User: The target is a bacterial Lrp/AsnC family transcriptional regulator.

Target sequence: MAISAYIFVECIQGKALEVNRKLAQIEGVKQSHVVTGPIDVIAFVDAADINLLGKFVVEKIQSIGGVLRTSTNIVTQ

Starting minibinder: MSRAEREFLDQFRLMVRAVRENGNASPRMGRRMLAAAEAMLRDLIENGEMTQAQADEMYRRAVRILAS

Modelled complex:
């Protein structure tokens, strides 16, 4: 019933730490890591269903200052 | 193999599978997944859950998983 996803979050240069701190505070985010290189945060999230996951990504993640793009990768059973 | 090592490999396999099944595999995404592995392993070392030697081996395994 519940679903999980890996979300790759592309951030404005210099913002990944701030984005990661905000991501880590959101309920449903089980893990998040600042990734070195061209700069990303990787988050592992749970949601009750795919519609709630989509709404979560738009409303909670994409609204964080410093987020440029997200890539959602749903864990399939 | 320690619990931390097993859990890392399980997590990395799951990530790779999710990326592939969502149609997002590419050379760029491969580089991002390996960078994510490095970040995960760095955090495990800093938390005291894994030694550098263990992390080096886990990274080599992550490369092999991605190549398969």
């Amino acid at each position: 019933m519940a679903i999980s996803a890996y979300i790759f979050v592309e951030c404005i240069q210099g913002k990944a730490l701030e984005v990661n701190r905000k991501l880590a505070q959101i309920e449903g985010v089980k893990q998040s890591h600042v990734v070195t290189g061209p700069i990303d945060v990787i988050a592992f999230v749970d949601a009750a269903d795919i519609n709630l996951l989509g709404k979560f990504v738009v409303e909670k993640i994409q609204s964080i200052g410093g987020v440029l793009r997200t890539s959602t990768n749903i864990v399939t059973q | 193999m320690s619990r931390a090592e097993r859990e890392f490999l399980d997590q990395f396999r799951l990530m790779v599978r999710a990326v592939r099944e969502n149609g997002n595999a590419s050379p760029r995404m491969g580089r991002r997944m390996l960078a994510a592995a490095e970040a995960m392993l760095r955090d495990l070392i800093e938390n005291g859950e894994m030694t550098q030697a263990q992390a080096d081996e886990m990274y080599r395994r992550a490369v092999r998983i991605l190549a398969s």

All structures and outcomes here are computed predictions, so real binding may differ.

The first design is L14E. In the binder's first helix, Leu14 rests against the target's Tyr6, Phe44 and Val75. What happens?

Reply: Predicted affinity rises, and this design becomes the template. Glu14 leaves Phe44 but still touches Val75 and Tyr6, and adds a hydrogen bond to Tyr6. Binder Gln11 loses its backbone hydrogen bond to that tyrosine. Glutamate probably suits the spot because its carbon stem can pack while its tip accepts a hydrogen bond.

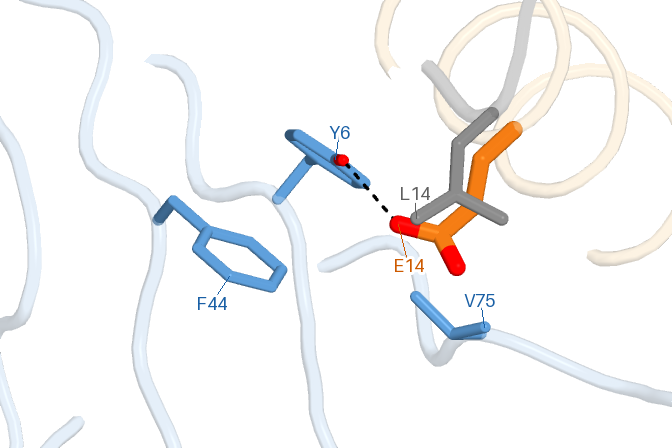
L14E is shown with the old side chain in gray, the new one in orange, and target Tyr6, Phe44 and Val75 in blue. Here and below, any dashes link polar atoms that lie close in one sampled model; the text counts only contacts that most of the models share.

User: What about N22R? Binder Asn22 touches target Asn73 and hydrogen-bonds to the backbone of Ile74.

Reply: It is a far poorer predicted binder. Arg22 stays against Asn73 but bonds to the backbone of target Thr72 instead. The short amide seems better matched to this strand than a long, flexible arginine.

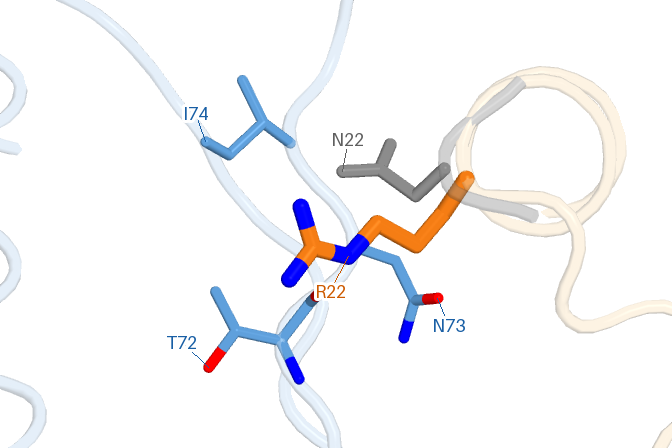
N22R is shown beside target Thr72, Asn73 and Ile74.

User: Next is A18L+N24S+R28H. Binder Ala18 touches target Asn73 and Val75, Asn24 hydrogen-bonds to target Asn73, and Arg28 forms a salt bridge with target Glu10.

Reply: This design greatly underperforms the template in silico. It has no reliable placement on the target, so its contacts are unknown. Leucine may crowd the space around position 18, but the three effects cannot be separated.

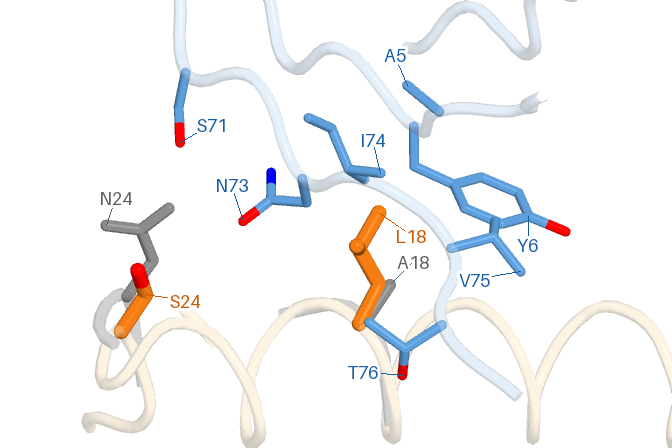
A18L and N24S are overlaid on the template's pose near target Tyr6, Asn73 and Val75.

User: How does M29Y fare? Met29, in the binder's second helix, lies against target Phe8.

Reply: Predicted affinity falls. Tyr29 keeps the Phe8 contact and gains a hydrogen bond to target Ser71, but binder Arg28 loses its salt bridge to target Glu10. Fitting in the rigid ring may cost more than the new bond returns.

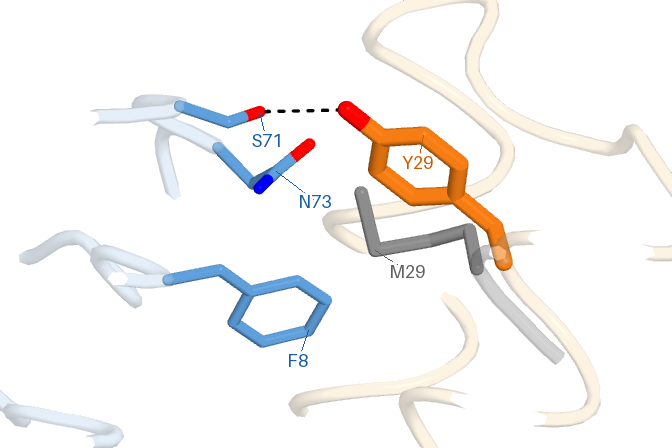
M29Y appears with target Phe8, Ser71 and Asn73.

User: Consider E14D+M40V+R42E. Binder Glu14 bonds to target Tyr6 and touches Val75, Met40 meets target His33, and Arg42 hydrogen-bonds to the backbone of target Val34.

Reply: It is far inferior by the score, and no dependable binding arrangement emerges. Aspartate and valine may be too short to reach the old partners, and glutamate cannot donate a hydrogen bond as arginine does. Any of these could contribute.

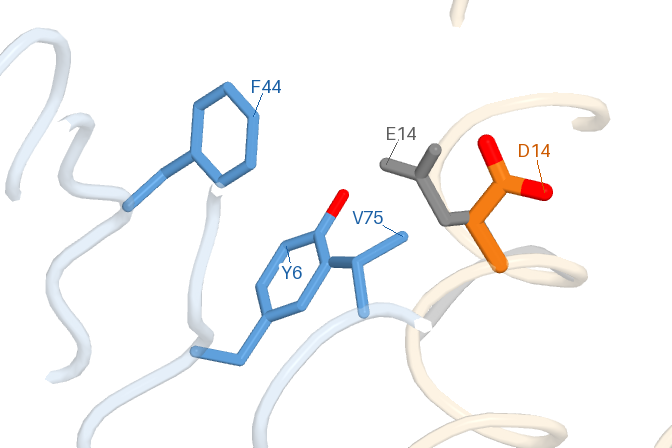
E14D is laid onto the template's pose beside target Tyr6, Phe44 and Val75.

User: And R3E+Q11R+E14Q? Binder Arg3 has no lasting target contact, Gln11 touches target Tyr6 and hydrogen-bonds to Gln31, and Glu14 engages target Tyr6 and Val75.

Reply: Predicted affinity falls sharply. Glu3 makes no stable contact, Arg11 and Gln14 keep the old interactions, and Arg11 also reaches target Phe44. Binder Arg28 loses its bridge to target Glu10. These modest shifts do not readily explain so large a drop, and no single mutation can be blamed.

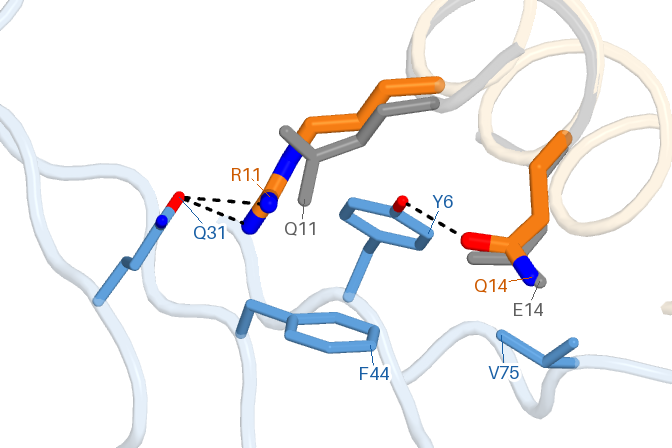
E14Q and Q11R are shown with target Tyr6, Gln31, Phe44 and Val75.

User: What does R42I do? It replaces the binder arginine that bonds to the backbone of target Val34.

Reply: The design underperforms by a wide margin in silico, and its position on the target becomes uncertain. An isoleucine side chain cannot form that hydrogen bond, which suggests that Arg42 helps anchor this end of the second helix.

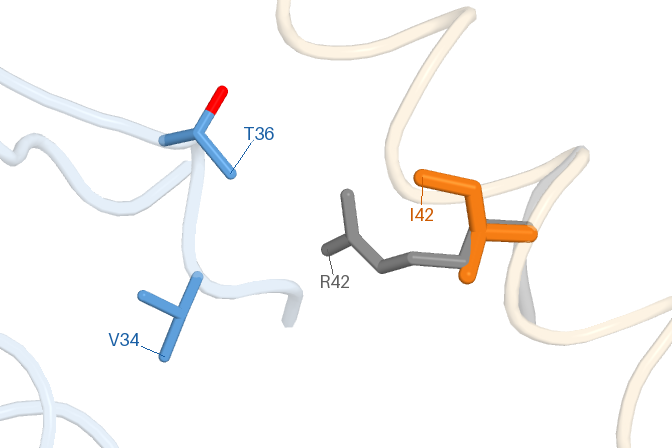
R42I is superimposed on the template's pose near target Val34 and Thr36.

User: Next comes Q11R+M33L+E57R. Binder Gln11 contacts target Tyr6 and Gln31, Met33 leans on target Phe8, and Glu57, in the binder's third helix, has no consistent target partner.

Reply: This is a poorer predicted binder. Arg11 again keeps its partners and adds target Phe44, Leu33 still touches Phe8, and Arg57 finds no regular partner. The contacts leave the decline unexplained. Both designs containing Q11R fall behind, but neither isolates it.

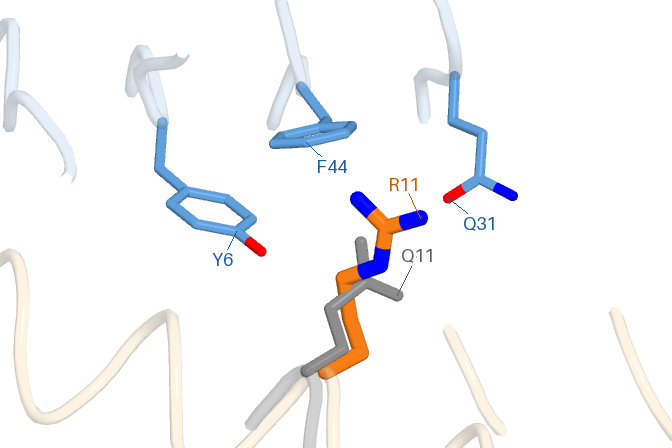
Q11R is drawn among target Tyr6, Gln31 and Phe44.

User: What about E14F? Binder Glu14 hydrogen-bonds to target Tyr6 and lies against it and Val75.

Reply: Predicted affinity falls steeply, with no trustworthy model of the complex. Phenylalanine gives up the hydrogen bond and may be too bulky. Together with the starting leucine, it suggests that hydrophobic contact alone serves this position less well than glutamate does.

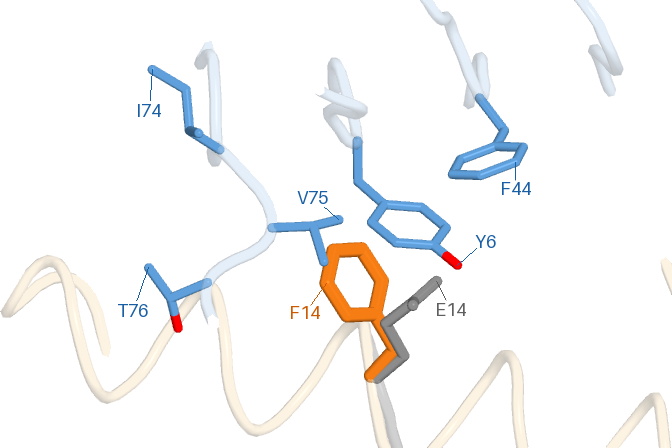
E14F is overlaid on the template's pose by target Tyr6, Phe44 and Val75.

User: How about V19F+N24S+M40Q? Binder Val19 touches target Phe8 and Asn73, Asn24 bonds to target Asn73, and Met40 rests on target His33.

Reply: By the score it is greatly inferior, and the binder cannot be placed with confidence. A large ring at 19 might collide with Phe8, though the shorter residue at 24 or the more polar one at 40 could also matter.

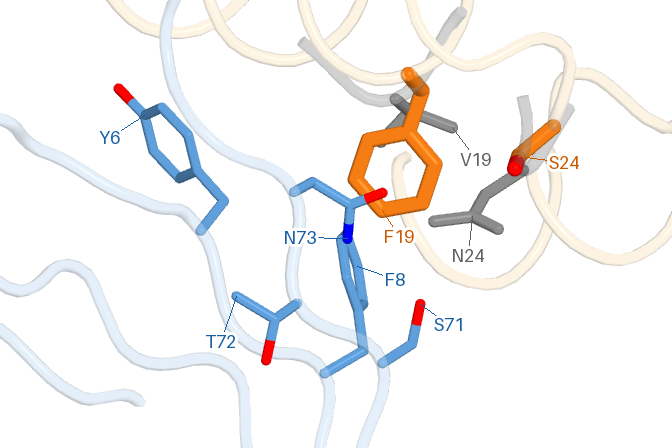
V19F and N24S are laid onto the template's pose near target Phe8, Ser71 and Asn73.

User: Now take R32Y. In the template, binder Arg32 lies on target Phe8 and forms salt bridges with target Glu10 and Asp40.

Reply: It underperforms in silico. Tyr32 trades those contacts for packing against Pro38 and Ile39 in a target loop. That probably fails to make up for removing a positive charge beside two acidic residues.

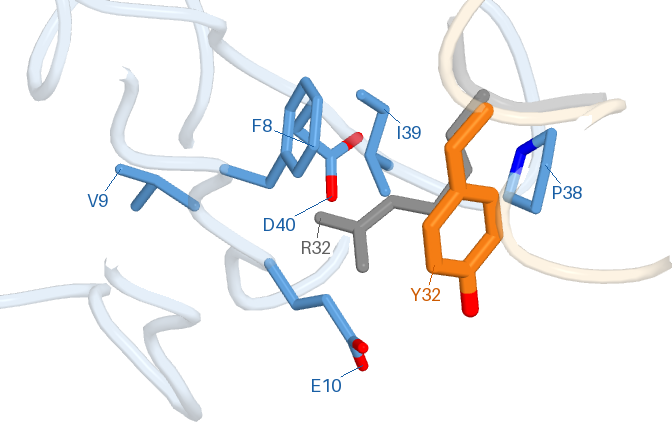
R32Y is shown with target Phe8, Glu10, Pro38, Ile39 and Asp40.

User: What follows from A18V? Binder Ala18 sits against target Asn73 and Val75.

Reply: The result is a much poorer predicted binder. Val18 keeps both contacts and adds target Tyr6, while binder Arg17 gains a hydrogen bond to the backbone of target Thr76. However, Gln11 no longer packs against target Tyr6, Glu14 leaves target Val75, and Arg32 loses its bridge to target Glu10. The branched side chain may act as a wedge where the helix lies close to the target, disturbing contacts farther away.

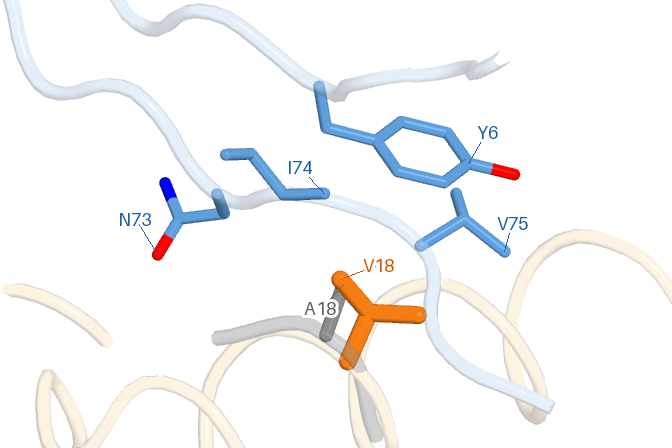
A18V appears beside target Tyr6, Asn73, Ile74 and Val75.

User: And N24L? Asn24, in the loop after the binder's first helix, hydrogen-bonds to target Asn73.

Reply: There is a large fall in predicted affinity, and the binding mode is unresolved. Leucine is roughly similar in shape but lacks the polar amide, so the missing hydrogen bond is a plausible cause. Asparagine may also support the loop's conformation.

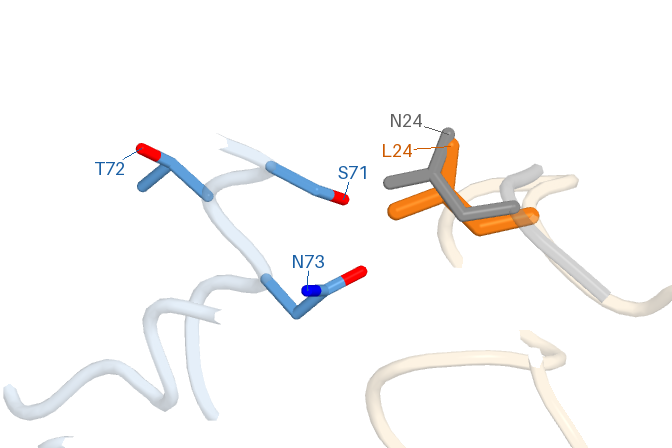
N24L is superimposed on the template's pose by target Ser71, Thr72 and Asn73.

User: Next is R3E+E21D+N47E. Binder Glu21 hydrogen-bonds to target Thr76, while binder Arg3 and Asn47 have no lasting contact with the target.

Reply: This design outperforms the template in silico and replaces it, carrying these mutations forward with L14E. Asp21 keeps the Thr76 bond, and neither Glu3 nor Glu47 gains a stable contact, so the contacts do not explain the gain. A shorter side chain at 21 may be easier to hold in place, or the more negative overall charge may help, but no mutation can be credited alone.

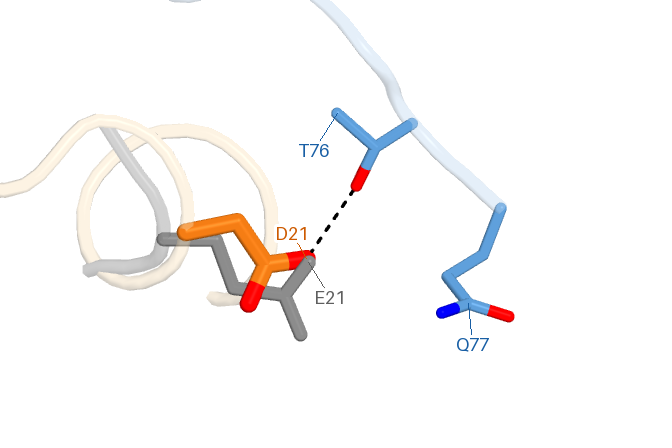
E21D is shown next to target Thr76 and Gln77.

User: What does N24S do by itself? Binder Asn24 still bonds to target Asn73 in the new template.

Reply: It is inferior by the score, although Ser24 also hydrogen-bonds to Asn73. The setback is milder than leucine's on the earlier template. Polarity therefore seems useful here, with asparagine perhaps offering better reach or loop geometry.

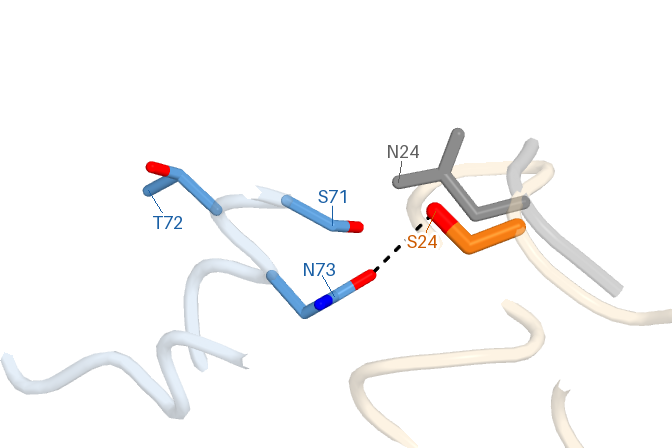
N24S is drawn with target Ser71, Thr72 and Asn73.

User: How does A35G fare? Ala35, in the binder's second helix, touches target Pro38.

Reply: Predicted affinity falls. Gly35 loses Pro38 and only grazes target Val35. Binder Ala39 also leaves that valine, and Arg32 loses its bridge to target Glu10. Removing the methyl group probably costs packing, and glycine may loosen the helix.

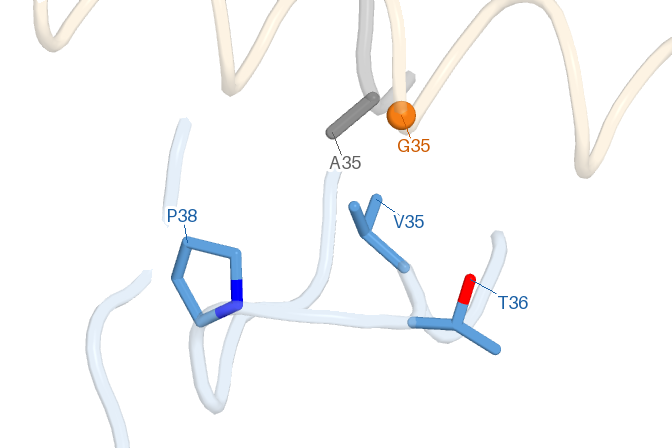
A35G appears near target Val35, Thr36 and Pro38.

User: What about Q11F? Binder Gln11 rests against target Tyr6 and hydrogen-bonds to Gln31.

Reply: It underperforms heavily in silico. Phe11 touches target Tyr6, Gln31 and Phe44, but the hydrogen bond is gone, and binder Asp43 stops packing against target His33. Despite its aromatic neighbors, this position seems to favor a slimmer, polar side chain.

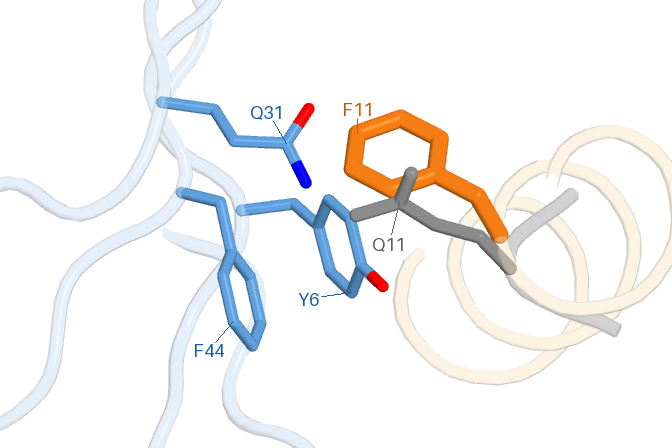
Q11F is shown among target Tyr6, Gln31 and Phe44.

User: Consider M15E+V19I+M33V. Binder Met15, Val19 and Met33 all touch target Phe8; Met15 also meets target Tyr6, and Val19 target Asn73.

Reply: It is a far poorer predicted binder, with no clear position on the target. Burying a charge against the aromatic rings is a plausible cost, but the altered shapes at 19 and 33 could also spoil the fit.

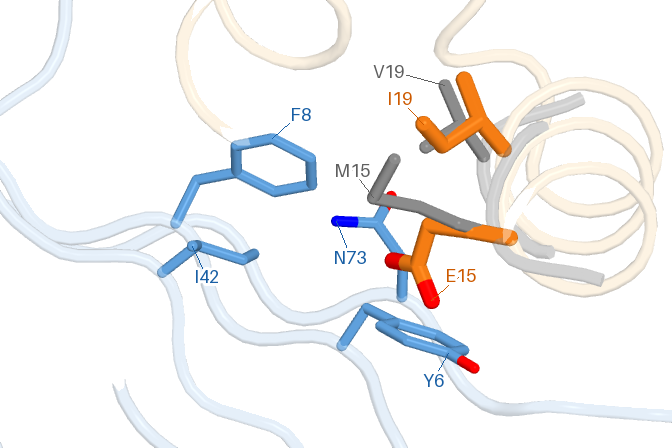
M15E and V19I are overlaid on the template's pose near target Tyr6, Phe8, Ile42 and Asn73.

User: Which design is best overall, and what does this target want from a binder?

Reply: The best is R3E+L14E+E21D+N47E, whose predicted affinity is far above that of the starting design.

Final sequence: MSEAEREFLDQFREMVRAVRDNGNASPRMGRRMLAAAEAMLRDLIEEGEMTQAQADEMYRRAVRILAS

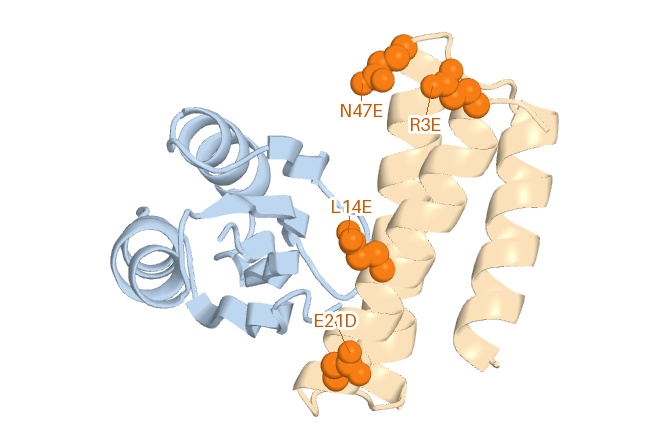
The final complex is shown with the target in pale blue, the binder in pale orange, and the side chains from R3E+L14E+E21D+N47E as orange spheres.

The predictions favor two helices lying across the target's strands, with a hydrophobic center. Binder Met15, Val19, Met29 and Met33 gather around target Phe8, and Met40 meets target His33. Alanines at binder positions 18, 35, 36 and 39 allow a close approach; alanine is preferred to valine at 18 and to glycine at 35, while 36 and 39 are untested.

Around that center, they favor polar side chains of suitable reach. The binder's Glu14 bonds to target Tyr6, Gln11 to Gln31, Asp21 to Thr76, Asn24 to Asn73, and Asp43 to His33. Binder Asn22 and Arg42 hold the target's backbone at Ile74 and Val34, and Arg32 supplies a positive charge for target Glu10.

The predictions argue against aromatic replacements at binder positions 11, 14, 29 and 32, added bulk at 18, arginine at 22, and nonpolar side chains at 24 and 42. They also suggest avoiding a new contact that comes at the expense of existing hydrogen bonds or salt bridges, unless, as with Glu14, the design as a whole gains in predicted affinity.